Side-chain swaps in a minibinder against FabZ

The target is the 3-hydroxyacyl-[acyl-carrier-protein] dehydratase FabZ from Fibrobacteraceae.

Target sequence: MSLLESLPKPEKEGAIVDFAGILELLPHRYPFLLVDKVISLDEETKTIVCQKNVSFNEPFFSGHFPQEPVMPGVLQVEAMAQAGCVMMYLLHEENKDKRPAFMGVDNCRFRKPVRPGDILTIEATETRYRRGLGTLNARVSVDGVLVSECTIMAMMV

Starting binder sequence: SEIEERLRRFRRHSFAAGFILADANRVYEDGGSDDEFRERFGMSREQKEALMEWFFDAVRELER

In silico complex, binder last:
């Protein structure tokens, strides 16, 4: 039985892993868990698509521009990294009992602001994987428009 | 330093953000320009300081 098949089945259409499954895959919790569900995983292209809804009630909006709330770019990178970790677990099930260690991030671009009400589409593609070390190209879009992107390196340890 | 120790504890609760904020803090201490800082991290130094304060408070509550 694959790891994906062992997760709680999503209750609604539009996801292959819902939030109950995310809680089993990732150790992060409020307020640092930034992935709501997995929309799709393509094993041929090694690409995951995840979703995060951004509401004004999120704690990182406190104190961040009383006149114009904007989701910090650093947290967008965190969301992309968490999506990448989910993918590395699903693609490389021998790492089930391991934890990802952050090795670095490169080529960060923050093209448009993210605001309350936005729904983040988080896409990560594994471009290289060797002996637990993965390189991922990741991007966030809102309504089909690219808002941020980076390259992430992580090692399963 | 106390800030670096707090960031180390934060890294136990996030995947990438703690490392990025630690790197941002070092660039700030080394006198990097505001424009270079914004381009590298997607935030102003003021945003960085506010975000760090929030993260430290959140970690304190989680580790209670």
């Amino acid at each position: 039985m694959s790891l994906l098949e062992s997760l709680p089945k999503p209750e609604k259409e539009g996801a292959i892993v819902d939030f109950a499954g995310i809680l089993e895959l990732l150790p992060h919790r409020y307020p640092f868990l930034l992935v709501d569900k997995v929309i799709s995983l393509d094993e041929e292209t090694k690409t995951i698509v995840c979703q995060k809804n951004v509401s004004f009630n999120e704690p990182f909006f406190s104190g961040h521009f009383p006149q114009e709330p904007v989701m910090p770019g650093v947290l967008q990178v965190e969301a992309m990294a968490q999506a990448g970790c989910v993918m590395m677990y699903l693609l490389h099930e021998e790492n089930k009992d391991k934890r990802p260690a952050f090795m670095g991030v490169d080529n960060c671009r923050f093209r448009k602001p993210v605001r309350p009400g936005d729904i983040l589409t988080i896409e990560a593609t594994e471009t290289r994987y060797r002996r637990g070390l993965g390189t991922l190209n990741a991007r966030v879009s809102v309504d089909g428009v690219l808002v941020s992107e980076c390259t992430i390196m992580a090692m399963m340890v | 330093s106390e800030i670096e120790e707090r960031l180390r504890r934060f890294r136990r609760h996030s995947f990438a953000a703690g490392f990025i904020l630690a790197d941002a803090n070092r660039v700030y201490e080394d006198g990097g320009s505001d424009d270079e800082f914004r381009e590298r991290f997607g935030m102003s130094r003021e945003q960085k300081e506010a975000l760090m304060e929030w993260f430290f408070d959140a970690v304190r509550e989680l580790e209670r």

All structures and effects described here come from computation, and none has been measured in an experiment.

1. The binder swap Ala17→Leu alters a helix 2 residue that touches target Glu78 and hydrogen-bonds to it through the backbone. Predicted binding is much stronger, making this the best design so far. Leu17 keeps that bond and also reaches target Phe32, Val74 and Leu75, probably filling hydrophobic space that alanine leaves empty. Binder Phe41 gains a backbone bond with target Val74, while binder Leu21 loses its packing there.

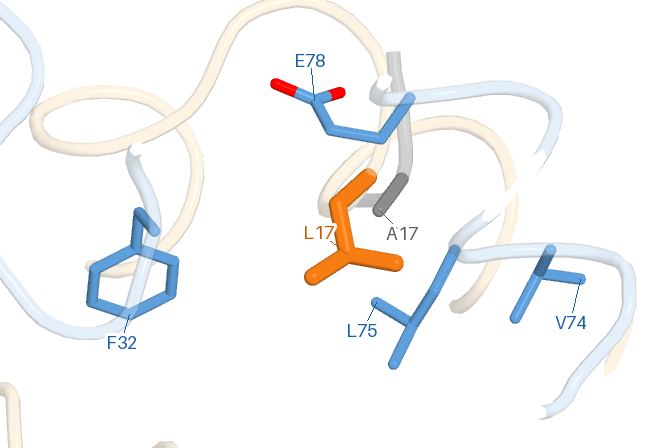
Ala17→Leu beside target Phe32, Val74, Leu75 and Glu78, with the old side chain gray, the new one orange and target residues blue. In every panel, a dashed line is a polar contact in that particular model; a bond that most other predictions lack is treated as absent in the text.

2. Ala16→Glu changes a loop residue that rests on target Phe102 and bonds to target Glu78 through its backbone. The design ranks far lower, with no reliable placement on the target. A carboxylate is probably ill suited between an aromatic ring and another acid.

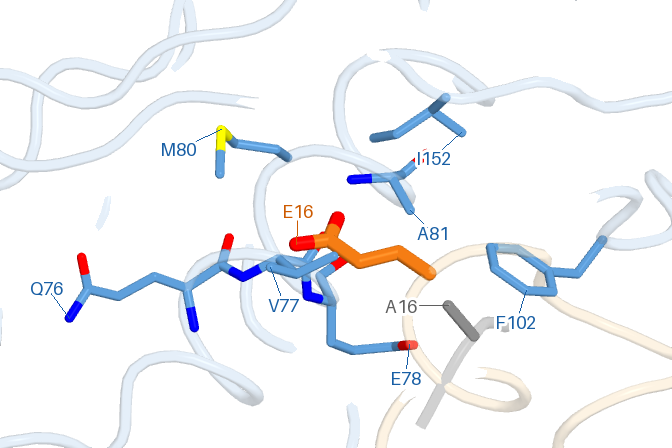
Ala16→Glu, overlaid on the earlier pose, near target Val77, Glu78, Ala81 and Phe102.

3. His13→Tyr + Phe15→Ser + Phe19→Met + Ile20→Leu come together. On the target, His13 touches Phe32, Phe19 touches Phe102, and Ile20 touches Val74 and Val77; Phe15 bonds to Glu78 and lies against Ala81, Cys85, Pro100, Ala101, Phe102 and Ala154. The design comes out ahead in the prediction, and all four swaps are kept. Tyr13, Met19 and Leu20 retain their partners, but Ser15 only grazes target Phe102. The contacts do not explain the gain, though the ring at 15 appears dispensable.

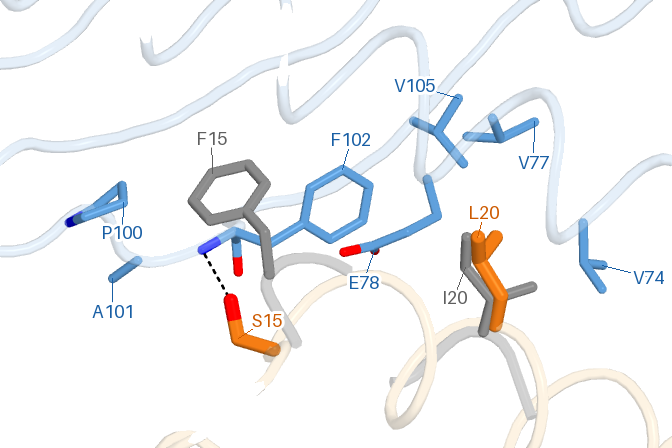
Phe15→Ser and Ile20→Leu with target Val74, Val77, Glu78 and Phe102.

4. In Ala16→Val + Asn25→Tyr + Glu46→Ala, only Ala16 starts with a steady contact, to target Phe102. Predicted binding is much weaker. Val16 adds target Ala81, the other two stay off the interface, and binder Trp54 loses target Phe60. These small shifts do not account for the drop.

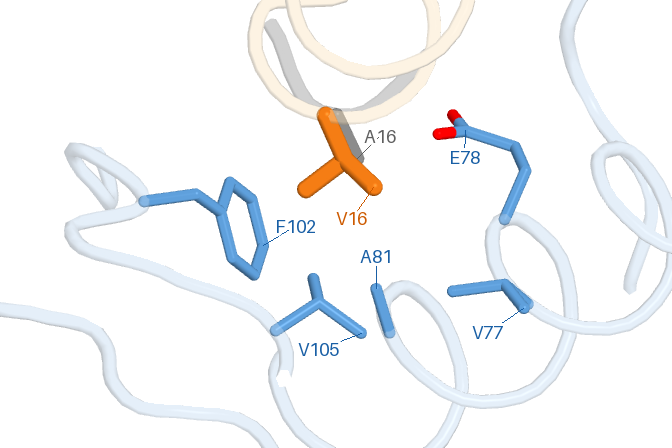
Ala16→Val among target Val77, Glu78, Ala81, Phe102 and Val105.

5. Phe10→Met + Arg11→Gln + Leu17→Pro + Leu20→Ile alters two peripheral helix 1 residues and both leucines on target Val74. The set is predicted to be very harmful, and the binder finds no dependable position. Proline is a plausible cause, since it lacks the backbone NH with which residue 17 can bond to target Glu78.

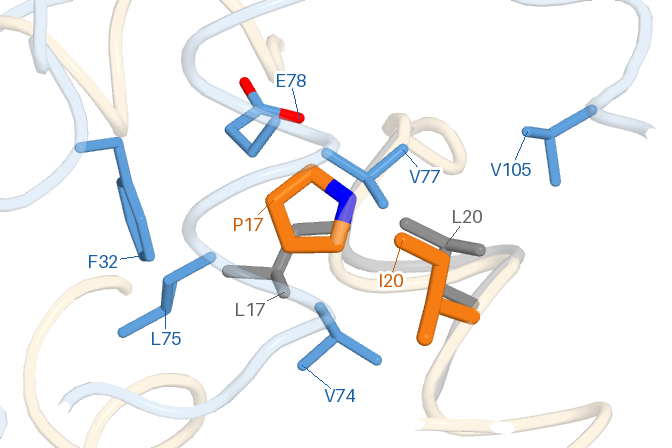
Leu17→Pro and Leu20→Ile, overlaid on the earlier pose, near target Phe32, Val74, Leu75, Val77 and Glu78.

6. The next design is Phe10→Trp + Ser14→Asn + Met19→Glu + Leu21→Met. Met19 lies on target Phe102, while the others make faint or no contact. It falls far behind in the prediction, and its binding mode is uncertain. Putting a charge against the target's ring may be costly, although that swap is not tested alone.

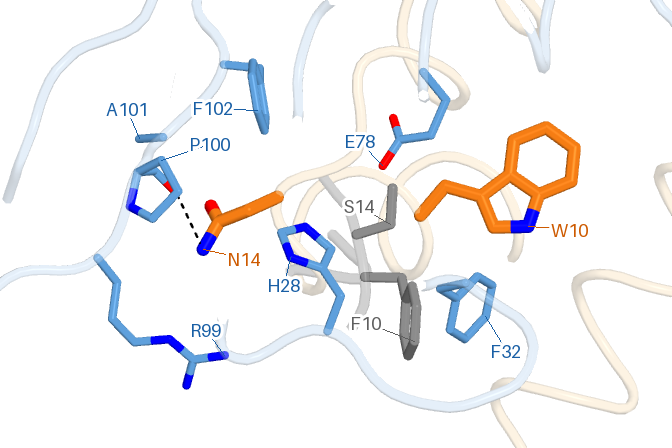
Ser14→Asn and Phe10→Trp with target His28, Phe32, Glu78 and Arg99.

7. Ala16→Leu enlarges the loop side chain resting on target Phe102. The design ranks lower. Leu16 reaches target Val105 and binder Phe55 regains target Leu75, but binder Leu17 and Val59 both lose target Phe32. The longer side chain may push its neighbours out of position.

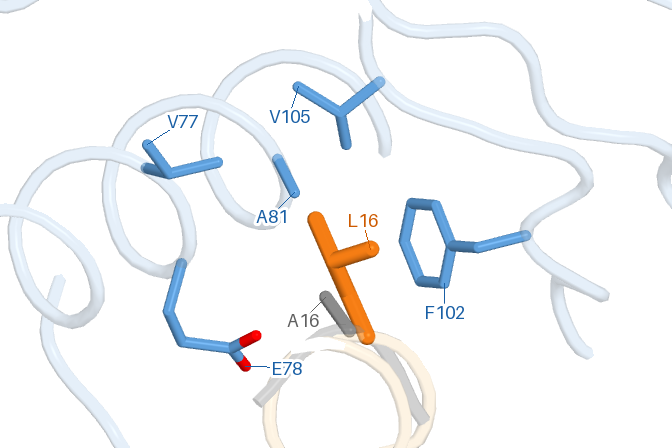
Ala16→Leu among target Val77, Glu78, Ala81, Phe102 and Val105.

8. Arg11→Lys + Ala16→Tyr + Leu17→Phe + Phe41→Met involves a residue brushing target Arg99 and Ala101, the pair at target Phe102 and Glu78, and a helix 3 contact with target Val74. Predicted binding is far weaker, with no trustworthy complex. Adjacent rings at 16 and 17 may overfill the site.

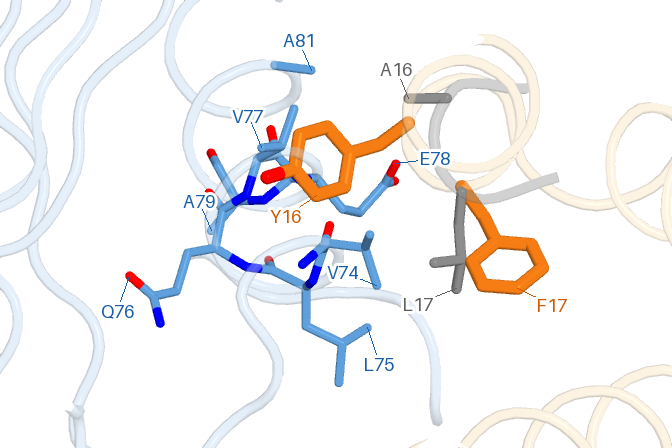
Leu17→Phe and Ala16→Tyr, overlaid on the earlier pose, near target Val74, Leu75, Glu78 and Ala81.

9. Ser14→His + Leu20→Tyr + Gln47→Tyr + Ala58→Phe introduces rings throughout. On the target, Ser14 skims His28 and Glu78, Leu20 meets Val74 and Val77, Gln47 touches Phe65 and bonds to the Val70 backbone, and Ala58 meets Pro31 and Phe32. The design ranks far lower and cannot be placed reliably. Crowding and loss of the glutamine's hydrogen bond are both possible causes.

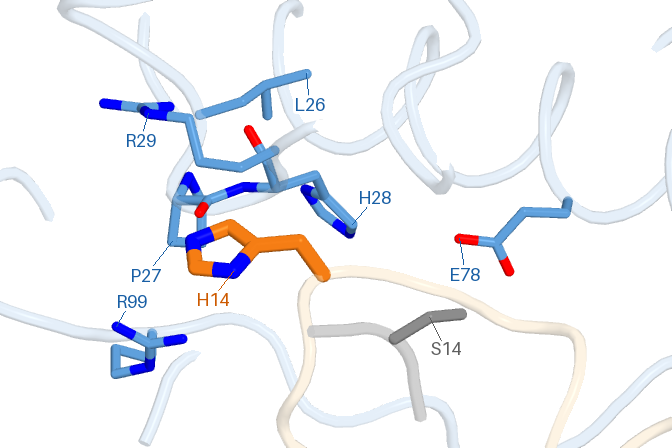
Ser14→His, overlaid on the earlier pose, near target His28, Arg29, Glu78 and Arg99.

10. Arg12→Pro + Ala16→Val + Leu20→Phe changes residues that graze target Arg99, touch target Phe102, and touch target Val74 and Val77, respectively. It comes out far behind in the prediction. Val16 makes broad contact, and Phe20 trades target Val77 for Cys108 and Phe110, but binder Phe41 loses its bond and packing with target Val74. The new ring may displace helix 3, and proline may disturb helix 1.

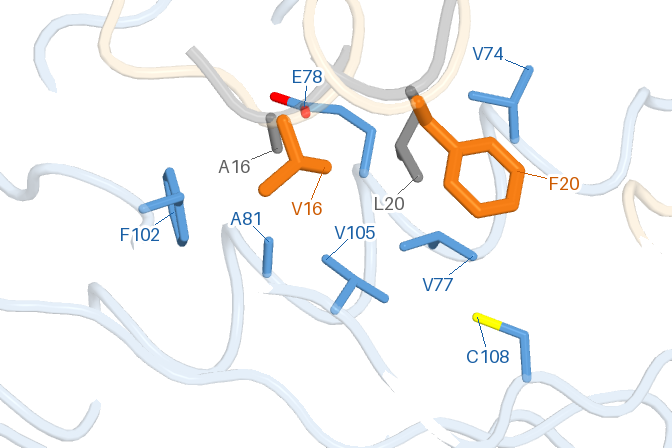
Ala16→Val and Leu20→Phe with target Val74, Val77, Phe102, Val105 and Cys108.

11. The swaps are Tyr13→Trp + Arg38→Leu + Trp54→Val + Phe55→Ile. Tyr13, Trp54 and Phe55 all touch target Phe32, Trp54 also covers target Pro31, Pro59 and Phe60, and Arg38 skims target Phe110. Predicted binding weakens sharply, and no clear arrangement emerges. Smaller branched side chains on helix 4 probably cannot cover this ring-rich surface.

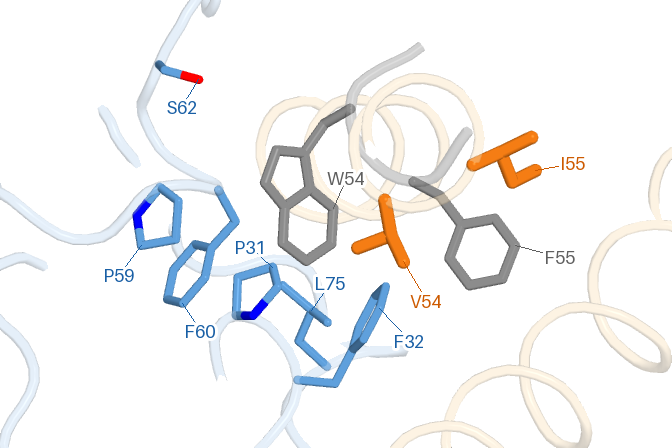
Trp54→Val and Phe55→Ile, overlaid on the earlier pose, near target Pro31, Phe32, Pro59 and Phe60.

12. Arg6→Lys + Ala16→Val + Glu61→Arg combines the Phe102-facing loop position with two that have no steady target contact. The design ranks higher and becomes the best design so far. Val16 touches target Val77, Glu78, Ala81, Phe102 and Val105 and bonds to Glu78 through its backbone. Binder Met19 gains target Gly104, while binder Trp54 loses target Phe32 and Phe60. Valine plausibly fits well, but it also appears in designs 4 and 10, so its value is uncertain and may depend on the accompanying swaps.

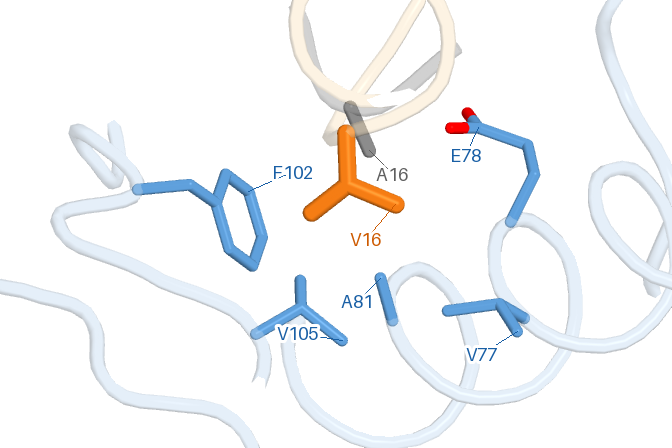
Ala16→Val with target Val77, Glu78, Ala81, Phe102 and Val105.

13. Ser15→Lys + Leu17→Asn + Gly42→Tyr + Phe55→Ser alters residues that hydrogen-bond to target His28, Glu78 and Gly73, plus a ring against target Phe32 and Leu75. The combination is predicted to be very harmful, leaving the binder's position unresolved. Polar residues at 17 and 55 probably strip hydrophobic cover from target Leu75.

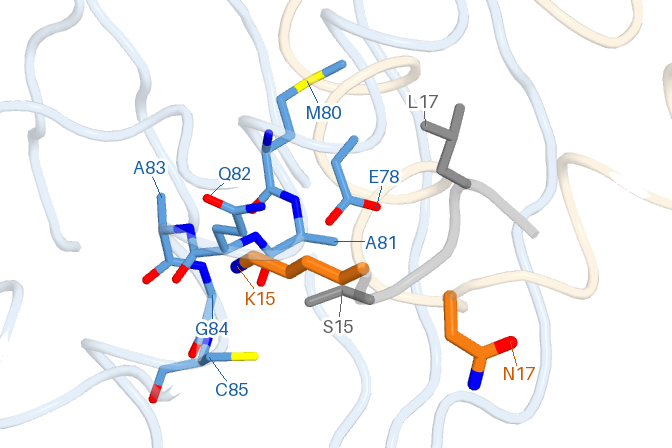
Leu17→Asn and Ser15→Lys, overlaid on the earlier pose, near target Glu78, Ala81 and Gln82.

14. Glu49→Arg reverses a charge on helix 4 at a position without steady target contact. Predicted binding is much weaker. Arg49 also stays clear of the target, yet binder Ser15 loses target His28, Glu78 and Phe102, while binder Ser14 gains a bond to Glu78 and binder Phe10 meets target Phe32. The effect seems indirect, and the contacts do not reveal its cause.

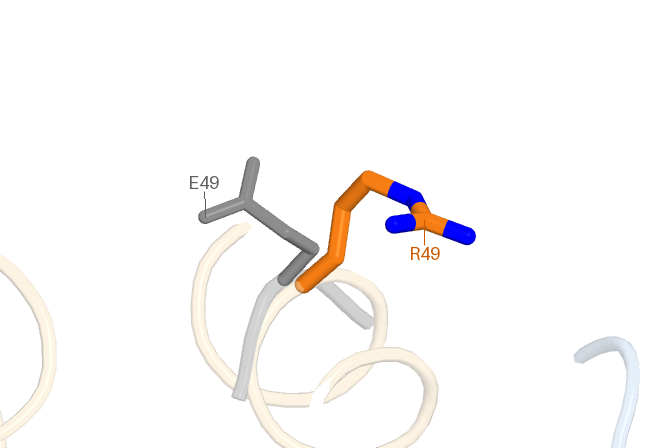
Glu49→Arg, with no target residue near enough to be drawn.

15. In Met19→Leu + Gln47→Leu + Val59→Lys + Leu62→Phe, the old residues cover target Phe102 and Gly104, Phe65 and Val70, and, for the last two, Phe32. The design ranks far lower, without a credible docked structure. Leucine cannot make the glutamine's side-chain hydrogen bond, and lysine may suit the aromatic patch poorly.

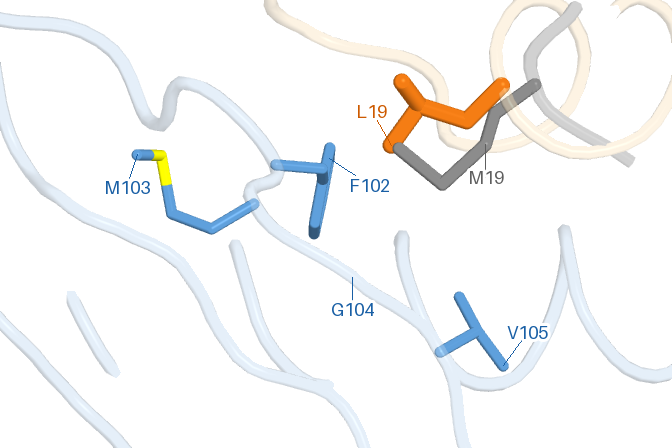
Met19→Leu beside target Phe102, Met103, Gly104 and Val105.

16. Leu17→Ala + Glu39→Pro + Leu51→Phe + Ala58→Leu changes contacts with target Val74, Leu75 and Glu78, Phe110 (faint), Pro72 and Pro31, in that order. This design ends far behind in the prediction, with no settled placement. Reversing the swap from design 1 probably contributes, and proline may distort helix 3.

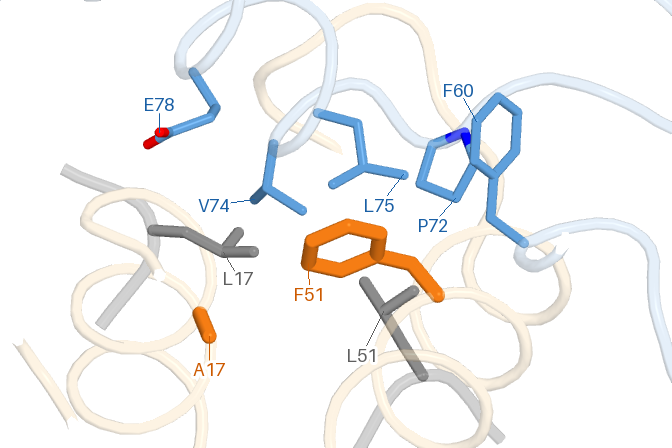
Leu51→Phe and Leu17→Ala, overlaid on the earlier pose, near target Pro72, Val74, Leu75 and Glu78.

17. Arg11→Gly + Ser14→Thr + Glu46→Ala concerns the interface's edge: Arg11 has no steady partner, Ser14 skims target His28, Phe32 and Glu78, and Glu46 skims target His64. Predicted binding is far weaker. Thr14 touches target Arg99 and makes a backbone bond to target His28, but binder Ser15 loses its bonds to His28 and Glu78, and binder Tyr13 leaves target Phe32. The loop seems to shift, perhaps because glycine loosens helix 1.

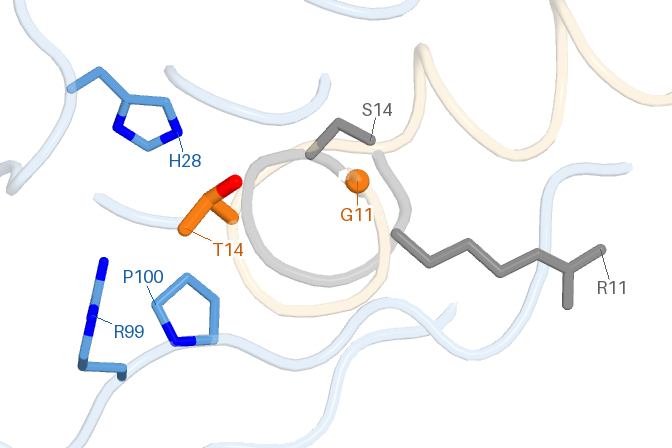
Ser14→Thr and Arg11→Gly, with the old binder overlaid on the new pose, near target His28, Arg99 and Pro100.

18. Leu17→Tyr + Phe41→Leu + Glu46→Phe + Ala58→Asp replaces two residues on target Val74, one skimming target His64 and one against target Pro31. The design ranks far lower, and its docking is unreliable. Tyrosine may be too large for the leucine's site, and aspartate brings charge to a nonpolar contact.

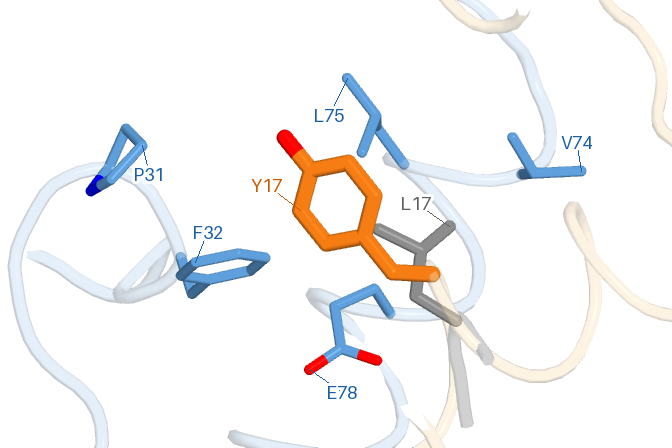
Leu17→Tyr, overlaid on the earlier pose, near target Phe32, Val74, Leu75 and Glu78.

Design 12 is the best overall. It ranks far above the start and has a confidently predicted interface. It carries Arg6→Lys + His13→Tyr + Phe15→Ser + Ala16→Val + Ala17→Leu + Phe19→Met + Ile20→Leu + Glu61→Arg.

Final binder sequence: SEIEEKLRRFRRYSSVLGMLLADANRVYEDGGSDDEFRERFGMSREQKEALMEWFFDAVRRLER

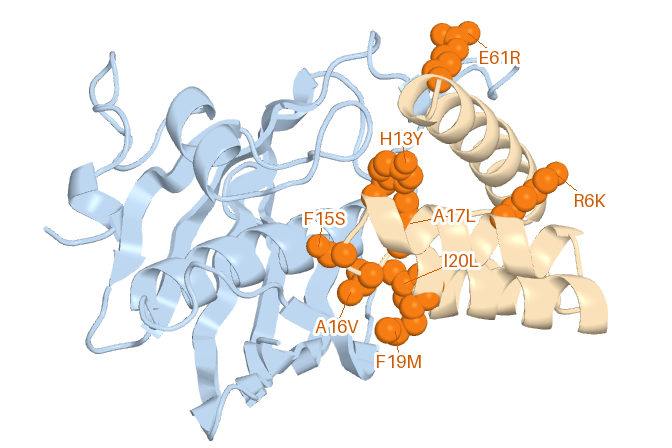
The final complex, with the target pale blue, the binder pale orange and side chains that differ from the start as orange spheres.

The predictions favor a binder that presents the backbone of residues 15 to 17 to target Glu78 and surrounds it with moderately sized hydrophobic side chains. Leucine at 17, against target Val74 and Leu75, has the clearest support. Position 16 appears to suit a small nonpolar residue, alanine or in some settings valine, over leucine or glutamate. Binder Ser15 bonds to target His28, while Met19 and Leu20 cover target Phe102 and Val77.

The remaining contacts are supported less directly. Binder Phe41 and Gly42 pair their backbones with target Gly73 and Val74, and binder Gln47 supplies a polar link to target Val70. Aromatic Tyr13, Trp54 and Phe55, with nonpolar residues at 51, 58, 59 and 62, cover target Pro31, Phe32, Pro59 and Pro72.

The predictions argue against charge at position 16 and, from combined swaps only, against rings at 16, 17 or 20, prolines in the helices and polar residues on the hydrophobic face. Positions away from the target also need care, since Glu49→Arg alone greatly weakens predicted binding.